Q: The target is the ribosomal processing cysteine protease Prp from a Tissierellia bacterium: MIKVVFEQEDDYILAFSSKGHAGLAAEGEDIVCAAVSALLFSVVNTLDHYRAMIDLRMSDKGYLRCEIKEGHRDKEIQAILQVAKVGIDSIVQEYSQYISVVVIDRRIMSC

The starting binder is a nanobody: QVQLVESGGGLVQAGGSLRLSCAASGRIDDDYTMGWFRQAPGKEREFVAAIRLRGDYLYYADSVKGRFTISRDNAKNTVYLQMNSLKPEDTAVYYCAAIRTKSPGPFRADEYDYWGQGTQVTVSS

A model of the two together, with the target as the first chain:
Amino acid sequence: MIKVVFEQEDDYILAFSSKGHAGLAAEGEDIVCAAVSALLFSVVNTLDHYRAMIDLRMSDKGYLRCEIKEGHRDKEIQAILQVAKVGIDSIVQEYSQYISVVVIDRRIMSC
Amino acid sequence: QVQLVESGGGLVQAGGSLRLSCAASGRIDDDYTMGWFRQAPGKEREFVAAIRLRGDYLYYADSVKGRFTISRDNAKNTVYLQMNSLKPEDTAVYYCAAIRTKSPGPFRADEYDYWGQGTQVTVSS
Repeated sequence: MIKVVFEQEDDYILAFSSKGHAGLAAEGEDIVCAAVSALLFSVVNTLDHYRAMIDLRMSDKGYLRCEIKEGHRDKEIQAILQVAKVGIDSIVQEYSQYISVVVIDRRIMSC
Repeated sequence: QVQLVESGGGLVQAGGSLRLSCAASGRIDDDYTMGWFRQAPGKEREFVAAIRLRGDYLYYADSVKGRFTISRDNAKNTVYLQMNSLKPEDTAVYYCAAIRTKSPGPFRADEYDYWGQGTQVTVSS
């Protein structure tokens, strides 16, 4: 199962991560992995094109974490991050047995 | 146009640490990704870690995540691989590689244009 996490403050997204799905799984899982990868890579590349101050961590087995270091509340940056959120939600609606999404409030996590 | 020189390899006992360095010279700028691959005898070259010279973009093979750390010297075109908790299966020739960043997949050896000579890392049990 693929797990996607969005971290936010005051309804502003500041980070997202994806992990899970390793090796050969059920047939539907391969399609979902491709969809998630294409979506999240496009979002990261668009953030980079806009010179967003990001911290990116990736592995060769499907782990990805993208965090906005500064200026995450900019209108343009939030619009790009919302593409990730809306796209993941749409994939979950169709493929809920293969992917889950969690939204975490960063301030609550500090405890 | 880009030349890469590795250093820091050697023999170490299992559980130990080594730090590899890769100095880049020539026509290299912050649009490059530099990384490490390794090749054990009888095996294909395997991705280890990479770093884009602009920003905080870090890439790791899952097999080394949490044990190895890639970093760079901001004042020099030098990349470091800190290898901790070394295991005998980490024994290999380690190669530094570089590519002008344009691909989302820094994980494949055939995407890299520039290569160093390699440095031997041997982890004894």

With residues numbered sequentially along each chain, not by an antibody scheme, how does it sit?

A: Its CDR2 lies along a target strand, with backbone hydrogen bonds to the target's Leu56 and Met58. The binder's Arg52, Arg54 and Tyr57 gather at Asp48 on a target helix, while framework Asp62 and CDR3 Phe107 meet the strand's end and the following loop. These structures, and all effects on binding, are computed rather than measured.

Q: The binder's Leu58, in CDR2, rests on the target's Arg57 and hydrogen-bonds through its backbone to Leu56 and Met58. Any binding penalty from Leu58→Gly?

A: Yes, a large predicted penalty, and no reliable pose emerges. Glycine keeps the backbone groups, but it removes the side-chain packing and adds flexibility, which probably undermines the strand pairing.

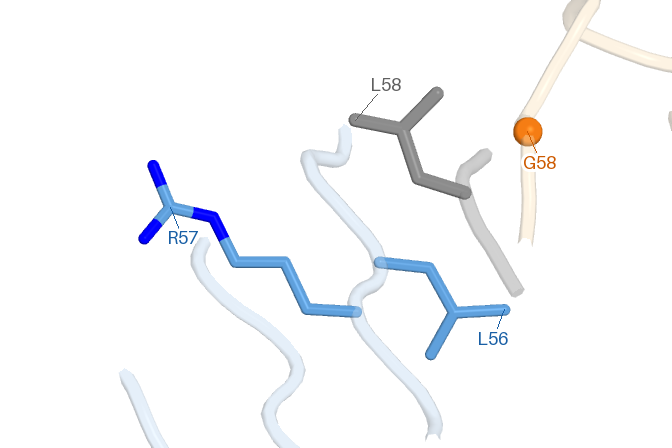
Leu58→Gly beside the target's Leu56 and Arg57, with the old side chain gray, the new one orange and target residues blue. Only one of the repeated predictions is pictured each time, with dashes for its possible hydrogen bonds; the text follows the consensus of the predictions, so the two can differ.

Q: The next mutant combines Leu58→Phe, over the target's Arg57, with Phe107→Ile, where the binder's ring lies against the target's Met58, Ser59 and Asp60. Does that loosen the hold?

A: Yes, the predicted hold is much weaker, with no dependable placement. Isoleucine may cover that patch less well than a flat ring, but the effects of the two changes cannot be separated here.

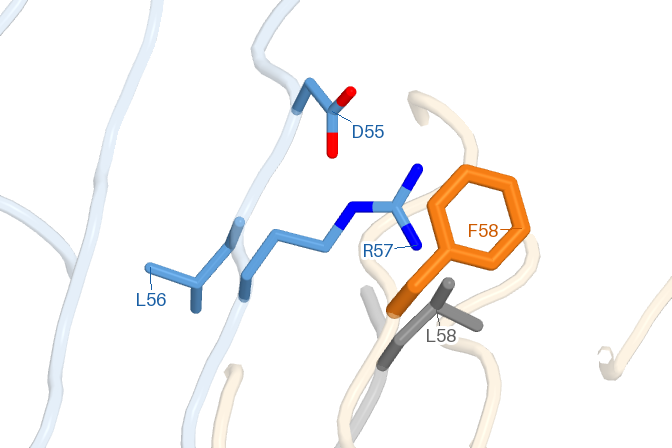
Leu58→Phe with the target's Asp55, Leu56 and Arg57.

Q: Leu58→Thr again replaces the binder's leucine against target Arg57. Which binds more tightly, this mutant or the parent, meaning the best design so far?

A: The parent, by a wide predicted margin. The mutant finds no convincing pose. Threonine suits strands, but it is probably too small and polar to cover the hydrocarbon stretch of the arginine.

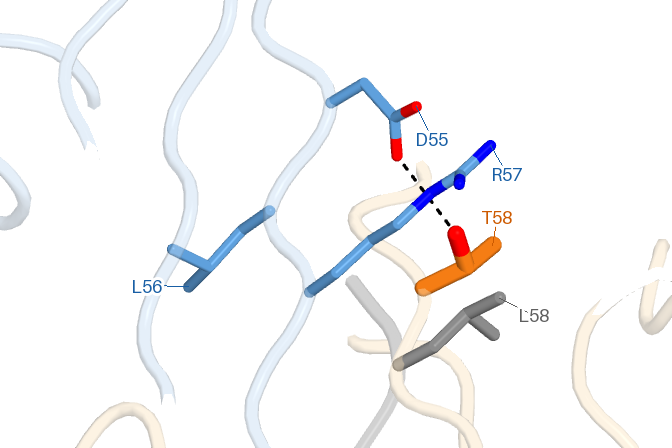
Leu58→Thr near the target's Asp55, Leu56 and Arg57.

Q: The binder's Tyr57 hydrogen-bonds to target Asp48 and nestles against it, Ile54 and Leu56. How does Tyr57→Leu fare together with Phe107→Leu, at the ring by target Met58?

A: Far worse in the prediction, and its position is uncertain. Leucine cannot supply the tyrosine's hydrogen bond, and both sites lose an aromatic face. Either loss could be responsible.

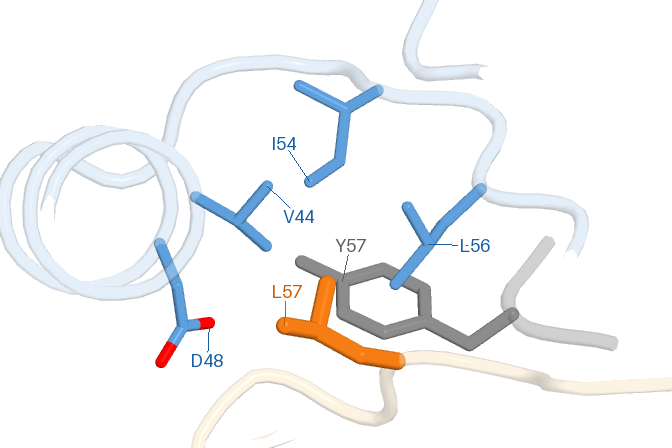
Tyr57→Leu among the target's Val44, Asp48, Ile54 and Leu56.

Q: The binder's Thr101, in CDR3, has no consistent contact with the target. Any penalty from Thr101→Tyr?

A: None; it brings a large predicted bonus, and this mutant becomes the parent. Tyr101 settles against the target's Asp48. The longer side chain apparently spans a gap that threonine cannot, adding contact on the helix that CDR2 already grips.

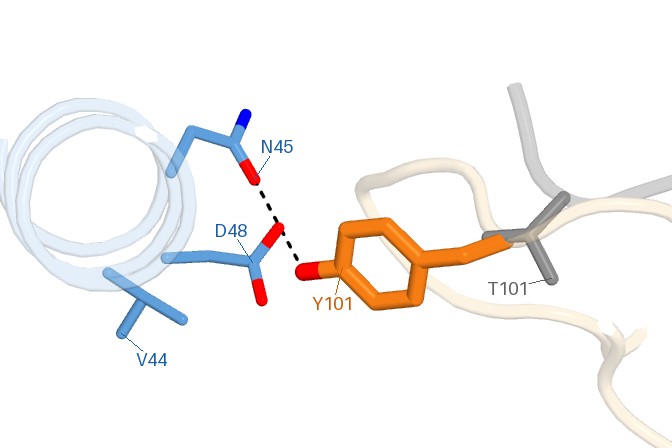
Thr101→Tyr beside the target's Val44, Asn45 and Asp48.

Q: Does Leu58→Ile, at the binder's contact with target Arg57, reduce the hold?

A: No, the predicted hold is about the same, and the parent stays. Ile58 keeps both the backbone pairing and the contact with Arg57. Similar size and hydrophobicity seem to matter more than where the side chain branches.

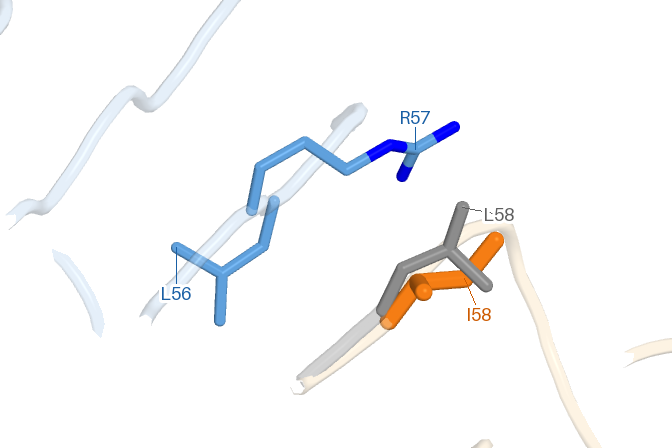
Leu58→Ile with the target's Leu56 and Arg57.

Q: Leu58→Tyr, over target Arg57, comes with Tyr59→Ala, whose original CDR2 ring leans on the target's Leu56 and Met58. Does mutant or parent bind more tightly?

A: The parent is predicted to. Tyr58 preserves the leucine's contacts, but Ala59 reaches only Met58, which the binder's Pro106 now touches too. Uncovering the target's hydrophobic Leu56 is a plausible cost, though Tyr58 may contribute.

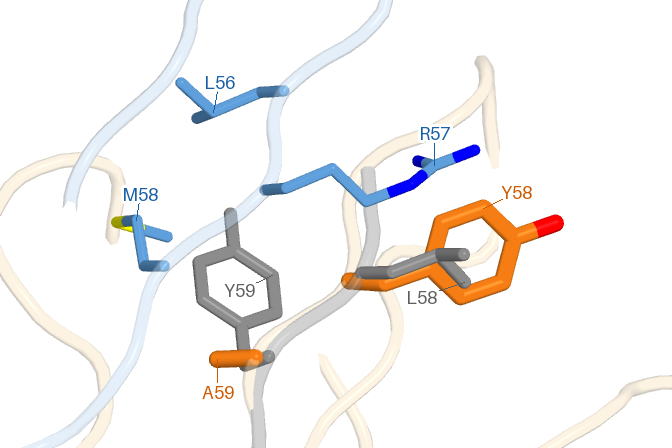
Leu58→Tyr and Tyr59→Ala along the target's Leu56, Arg57 and Met58.

Q: The binder's Arg52, in CDR2, forms a salt bridge with target Asp48. How does Arg52→Pro fare?

A: Much worse by prediction, with no trustworthy pose. Proline removes the positive charge and also constrains the backbone, so the cause could be the lost bridge, a distorted CDR2 or both.

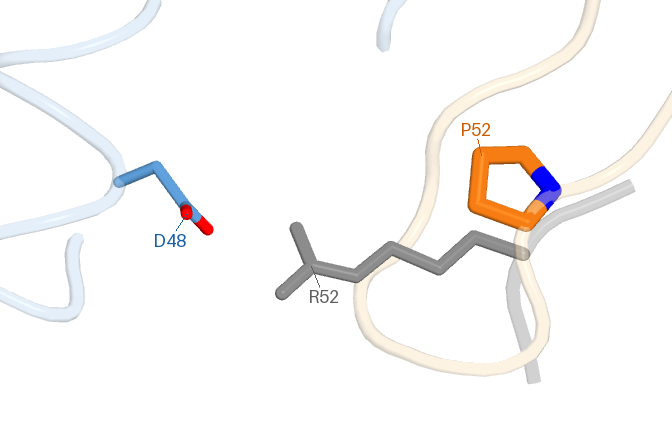
Arg52→Pro near the target's Asp48.

Q: In the current parent, CDR3's Ser103 hydrogen-bonds to target Asn45. Any penalty from Ser103→Thr?

A: None predicted, and no bonus either, so serine stays. Thr103 rests against Asn45 without the hydrogen bond, which suggests that this bond contributes little.

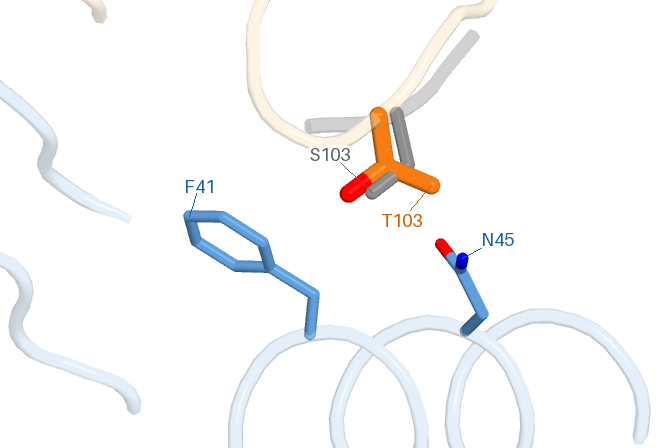
Ser103→Thr beside the target's Phe41 and Asn45.

Q: Now Leu58→Phe, at target Arg57, is paired with Pro104→Gly, where the CDR3 proline sits against target Phe41. Does the hold weaken?

A: No, it is predicted to become firmer, and both changes pass into the parent. Phe58 keeps the leucine's contacts, while Gly104 only grazes the target's Phe41 and Met58. The ring may suit the arginine, or glycine may let CDR3 settle more comfortably; the contacts don't decide it. Phe58 is evidently acceptable here, which casts suspicion on Phe107→Ile in the earlier pairing.

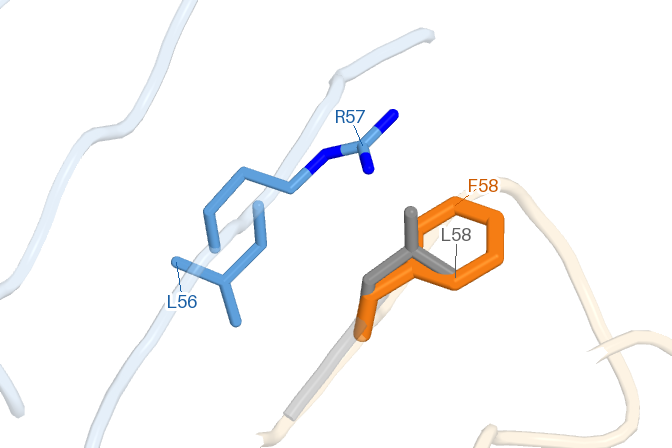
Leu58→Phe with the target's Leu56 and Arg57.

Q: Tyr57→Lys replaces the binder's ring against target Asp48, Ile54 and Leu56, and Gly104→Ser alters the residue brushing target Phe41 and Met58. Which binds more tightly, mutant or parent?

A: The parent, by far, in the prediction. Lys57 makes a salt bridge with Asp48 and still touches Leu56, but loses Ile54, while Ser104 skims only Met58. The binder's Arg54 and Asp56 also lose their packing on the target's Arg51 and Asp55, respectively. A charge pair seems a poor substitute for the ring's fit, although the serine may share the blame.

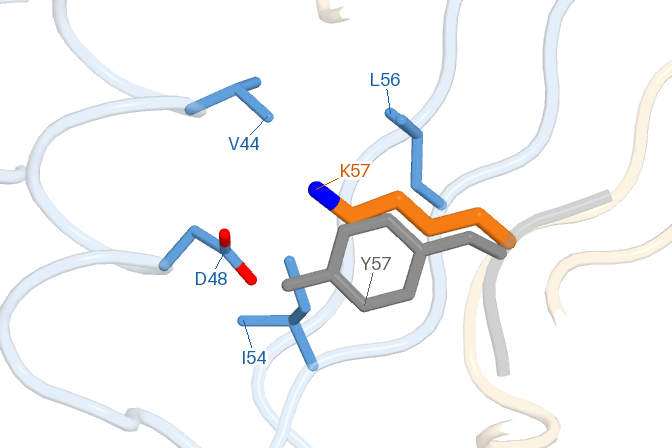
Tyr57→Lys among the target's Val44, Asp48, Ile54 and Leu56.

Q: The binder's Asp56, in CDR2, forms a salt bridge with target Lys69, lies against the like-charged Asp55 and bonds to Leu56 through its backbone. How does Asp56→Lys fare with Tyr59→Thr, at the ring on target Leu56 and Met58?

A: It is predicted to fare far worse, with no settled pose. Lysine could complement Asp55 but would face another positive charge in Lys69, and threonine offers much less hydrophobic cover than tyrosine. Either or both could explain the drop.

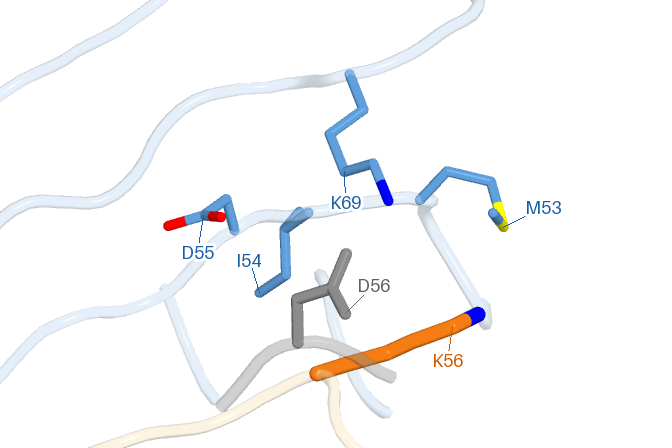
Asp56→Lys, with the mutant laid onto the parent's pose, near the target's Met53, Ile54, Asp55 and Lys69.

Q: The binder's Arg54, also in CDR2, bridges to target Asp48 while lying against the similarly positive Arg51. Any penalty from Arg54→Tyr?

A: Yes, a heavy predicted one, and the mutant cannot be placed reliably. The salt bridge to Asp48 probably matters more than any relief from the repulsion, though the ring may also fit badly.

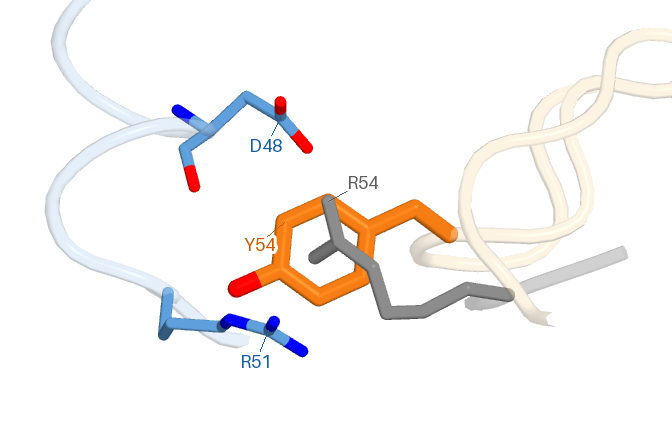
Arg54→Tyr, with the mutant laid onto the parent's pose, near the target's Asp48 and Arg51.

Q: Does Asp56→Asn, at the binder's aspartate between target Asp55 and Lys69, reduce the hold?

A: No, the predicted hold is essentially unaffected, and the parent stands. Asn56 gives up the bridge to Lys69 but hydrogen-bonds to Asp55 and keeps the backbone link to Leu56. Losing an attraction and a repulsion together may roughly cancel out.

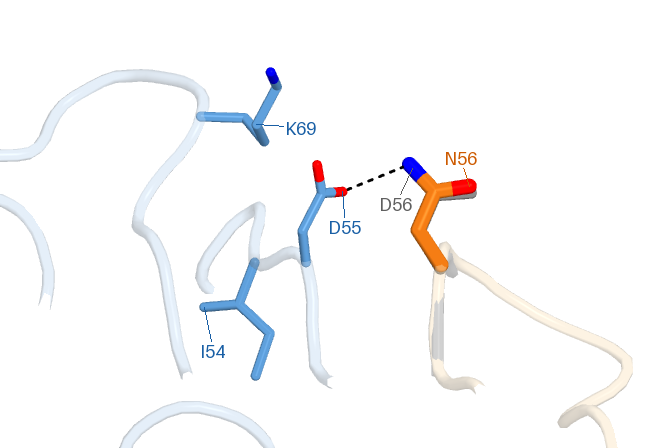
Asp56→Asn with the target's Ile54, Asp55 and Lys69.

Q: Take Asp56→Asn at that same site, plus Phe58→Ile at the binder's ring on target Arg57. Is mutant or parent the tighter binder?

A: Neither; their predictions look equivalent, so the parent remains. Asn56 again bonds to Asp55 and adds a hydrogen bond involving the backbone with Arg57, while Ile58 keeps the ring's contacts. Since Asn56 alone makes little difference, position 58 seems not to need an aromatic residue. That hints that Gly104 matters in the earlier gain, without proving it.

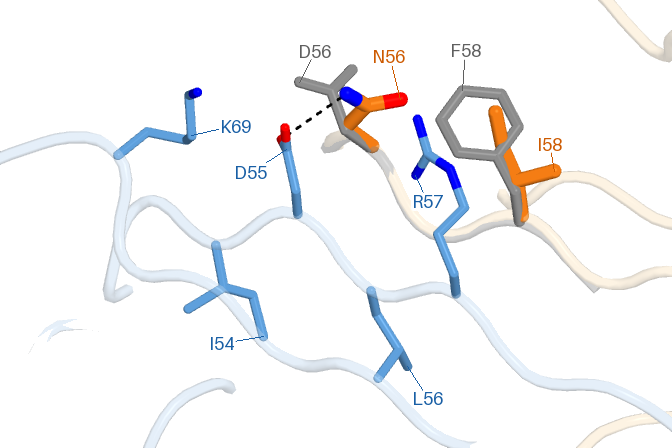
Asp56→Asn and Phe58→Ile along the target's Ile54, Asp55, Leu56, Arg57 and Lys69.

Q: The binder's Ser103 now simply rests on target Asn45. How does Ser103→Gly fare?

A: About equally in the prediction, and it is not carried forward. Gly103 makes only glancing contact with the target's Phe41 and Asn45. With threonine also tolerated, this side chain appears to carry little of the interface.

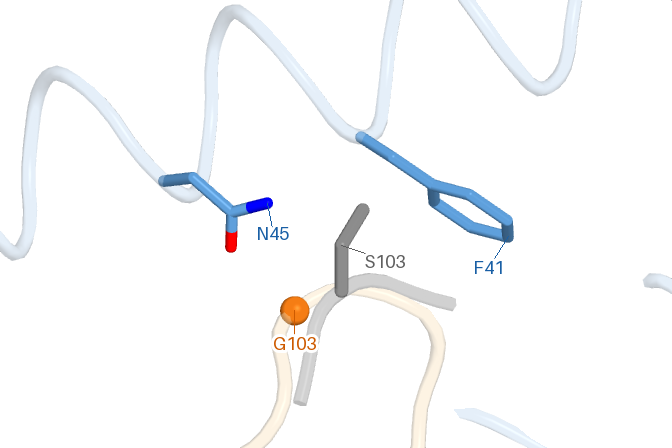
Ser103→Gly beside the target's Phe41 and Asn45.

Q: Any penalty from Asp56→Ser, where the binder's aspartate pairs with target Lys69 and presses on Asp55?

A: Neither penalty nor bonus is predicted, so aspartate stays. Like asparagine, Ser56 trades the salt bridge for a hydrogen bond to Asp55 and keeps the backbone bond to Leu56. A compact polar residue seems sufficient.

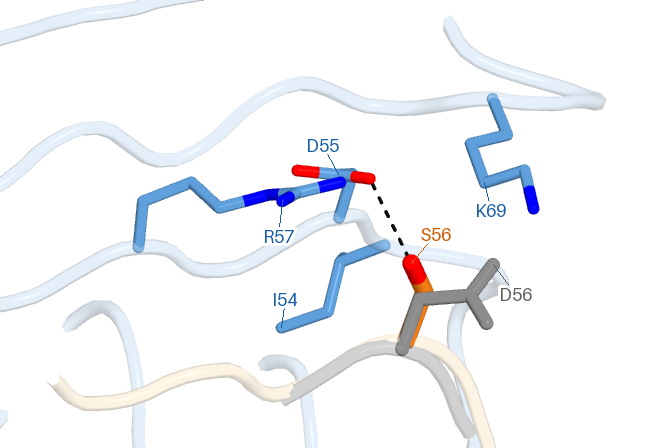
Asp56→Ser with the target's Ile54, Asp55, Arg57 and Lys69.

Q: The binder's Phe107 lies against target Met58, Ser59 and Asp60. Does Phe107→Tyr reduce the hold?

A: Yes, the predicted hold falls sharply, and no credible pose remains. The only addition is a hydroxyl, which may be crowded or buried without a partner. Along with the isoleucine and leucine mutants, which carry other changes too, this suggests a close fit around phenylalanine.

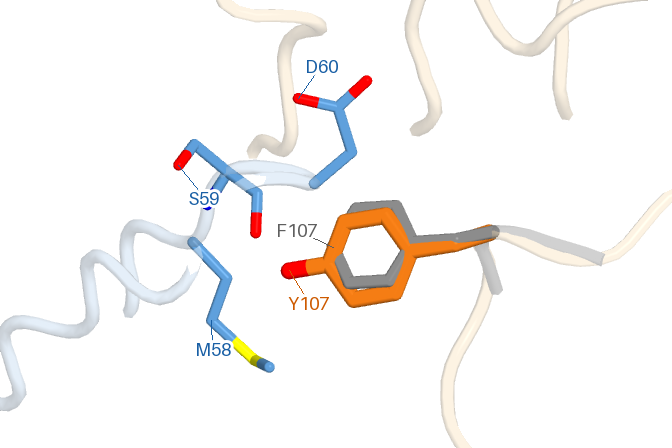
Phe107→Tyr, with the mutant laid onto the parent's pose, by the target's Met58, Ser59 and Asp60.

Q: Which design is best overall?

A: The one carrying Thr101→Tyr, Leu58→Phe and Pro104→Gly. It has a confidently modelled interface and is predicted to bind far better than the start.

Its sequence is: QVQLVESGGGLVQAGGSLRLSCAASGRIDDDYTMGWFRQAPGKEREFVAAIRLRGDYFYYADSVKGRFTISRDNAKNTVYLQMNSLKPEDTAVYYCAAIRYKSGGPFRADEYDYWGQGTQVTVSS

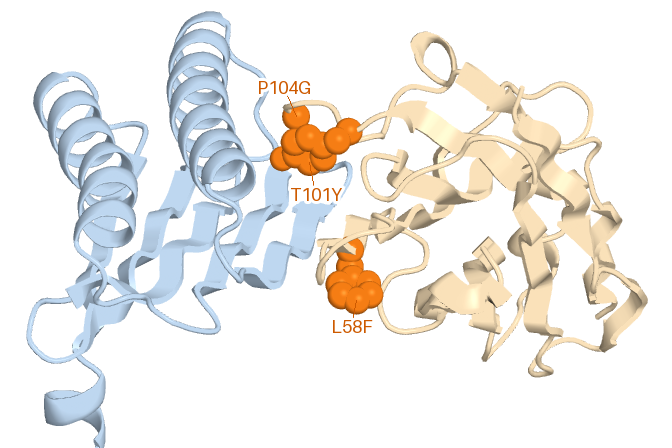
The final complex, with the target pale blue, the binder pale orange and side chains that differ from the start as orange spheres.

Q: What does this target want from a binder?

A: The predictions favor a CDR2 paired backbone to backbone with the target's Leu56 and Met58, with a sizeable hydrophobic residue at binder position 58 over target Arg57. Leucine, isoleucine and phenylalanine all serve. Around the target's Asp48, they favor arginines at binder positions 52 and 54 and tyrosine at 101, the clearest single gain. Binder Phe107 is best kept against the target's Met58 to Asp60.

Tyrosines at binder positions 57 and 59 and glycine at 104 are also favored, though the evidence comes only from paired changes. Position 56 accepts aspartate, asparagine or serine, and 103 accepts serine, threonine or glycine.

The predictions argue against a small or small polar residue at binder position 58, giving up either arginine, or adding even a hydroxyl at 107. Less certainly, they discourage lysine at 56 and trading the rings at 57, 59 or 107 for non-aromatic side chains, even when the trade creates a salt bridge.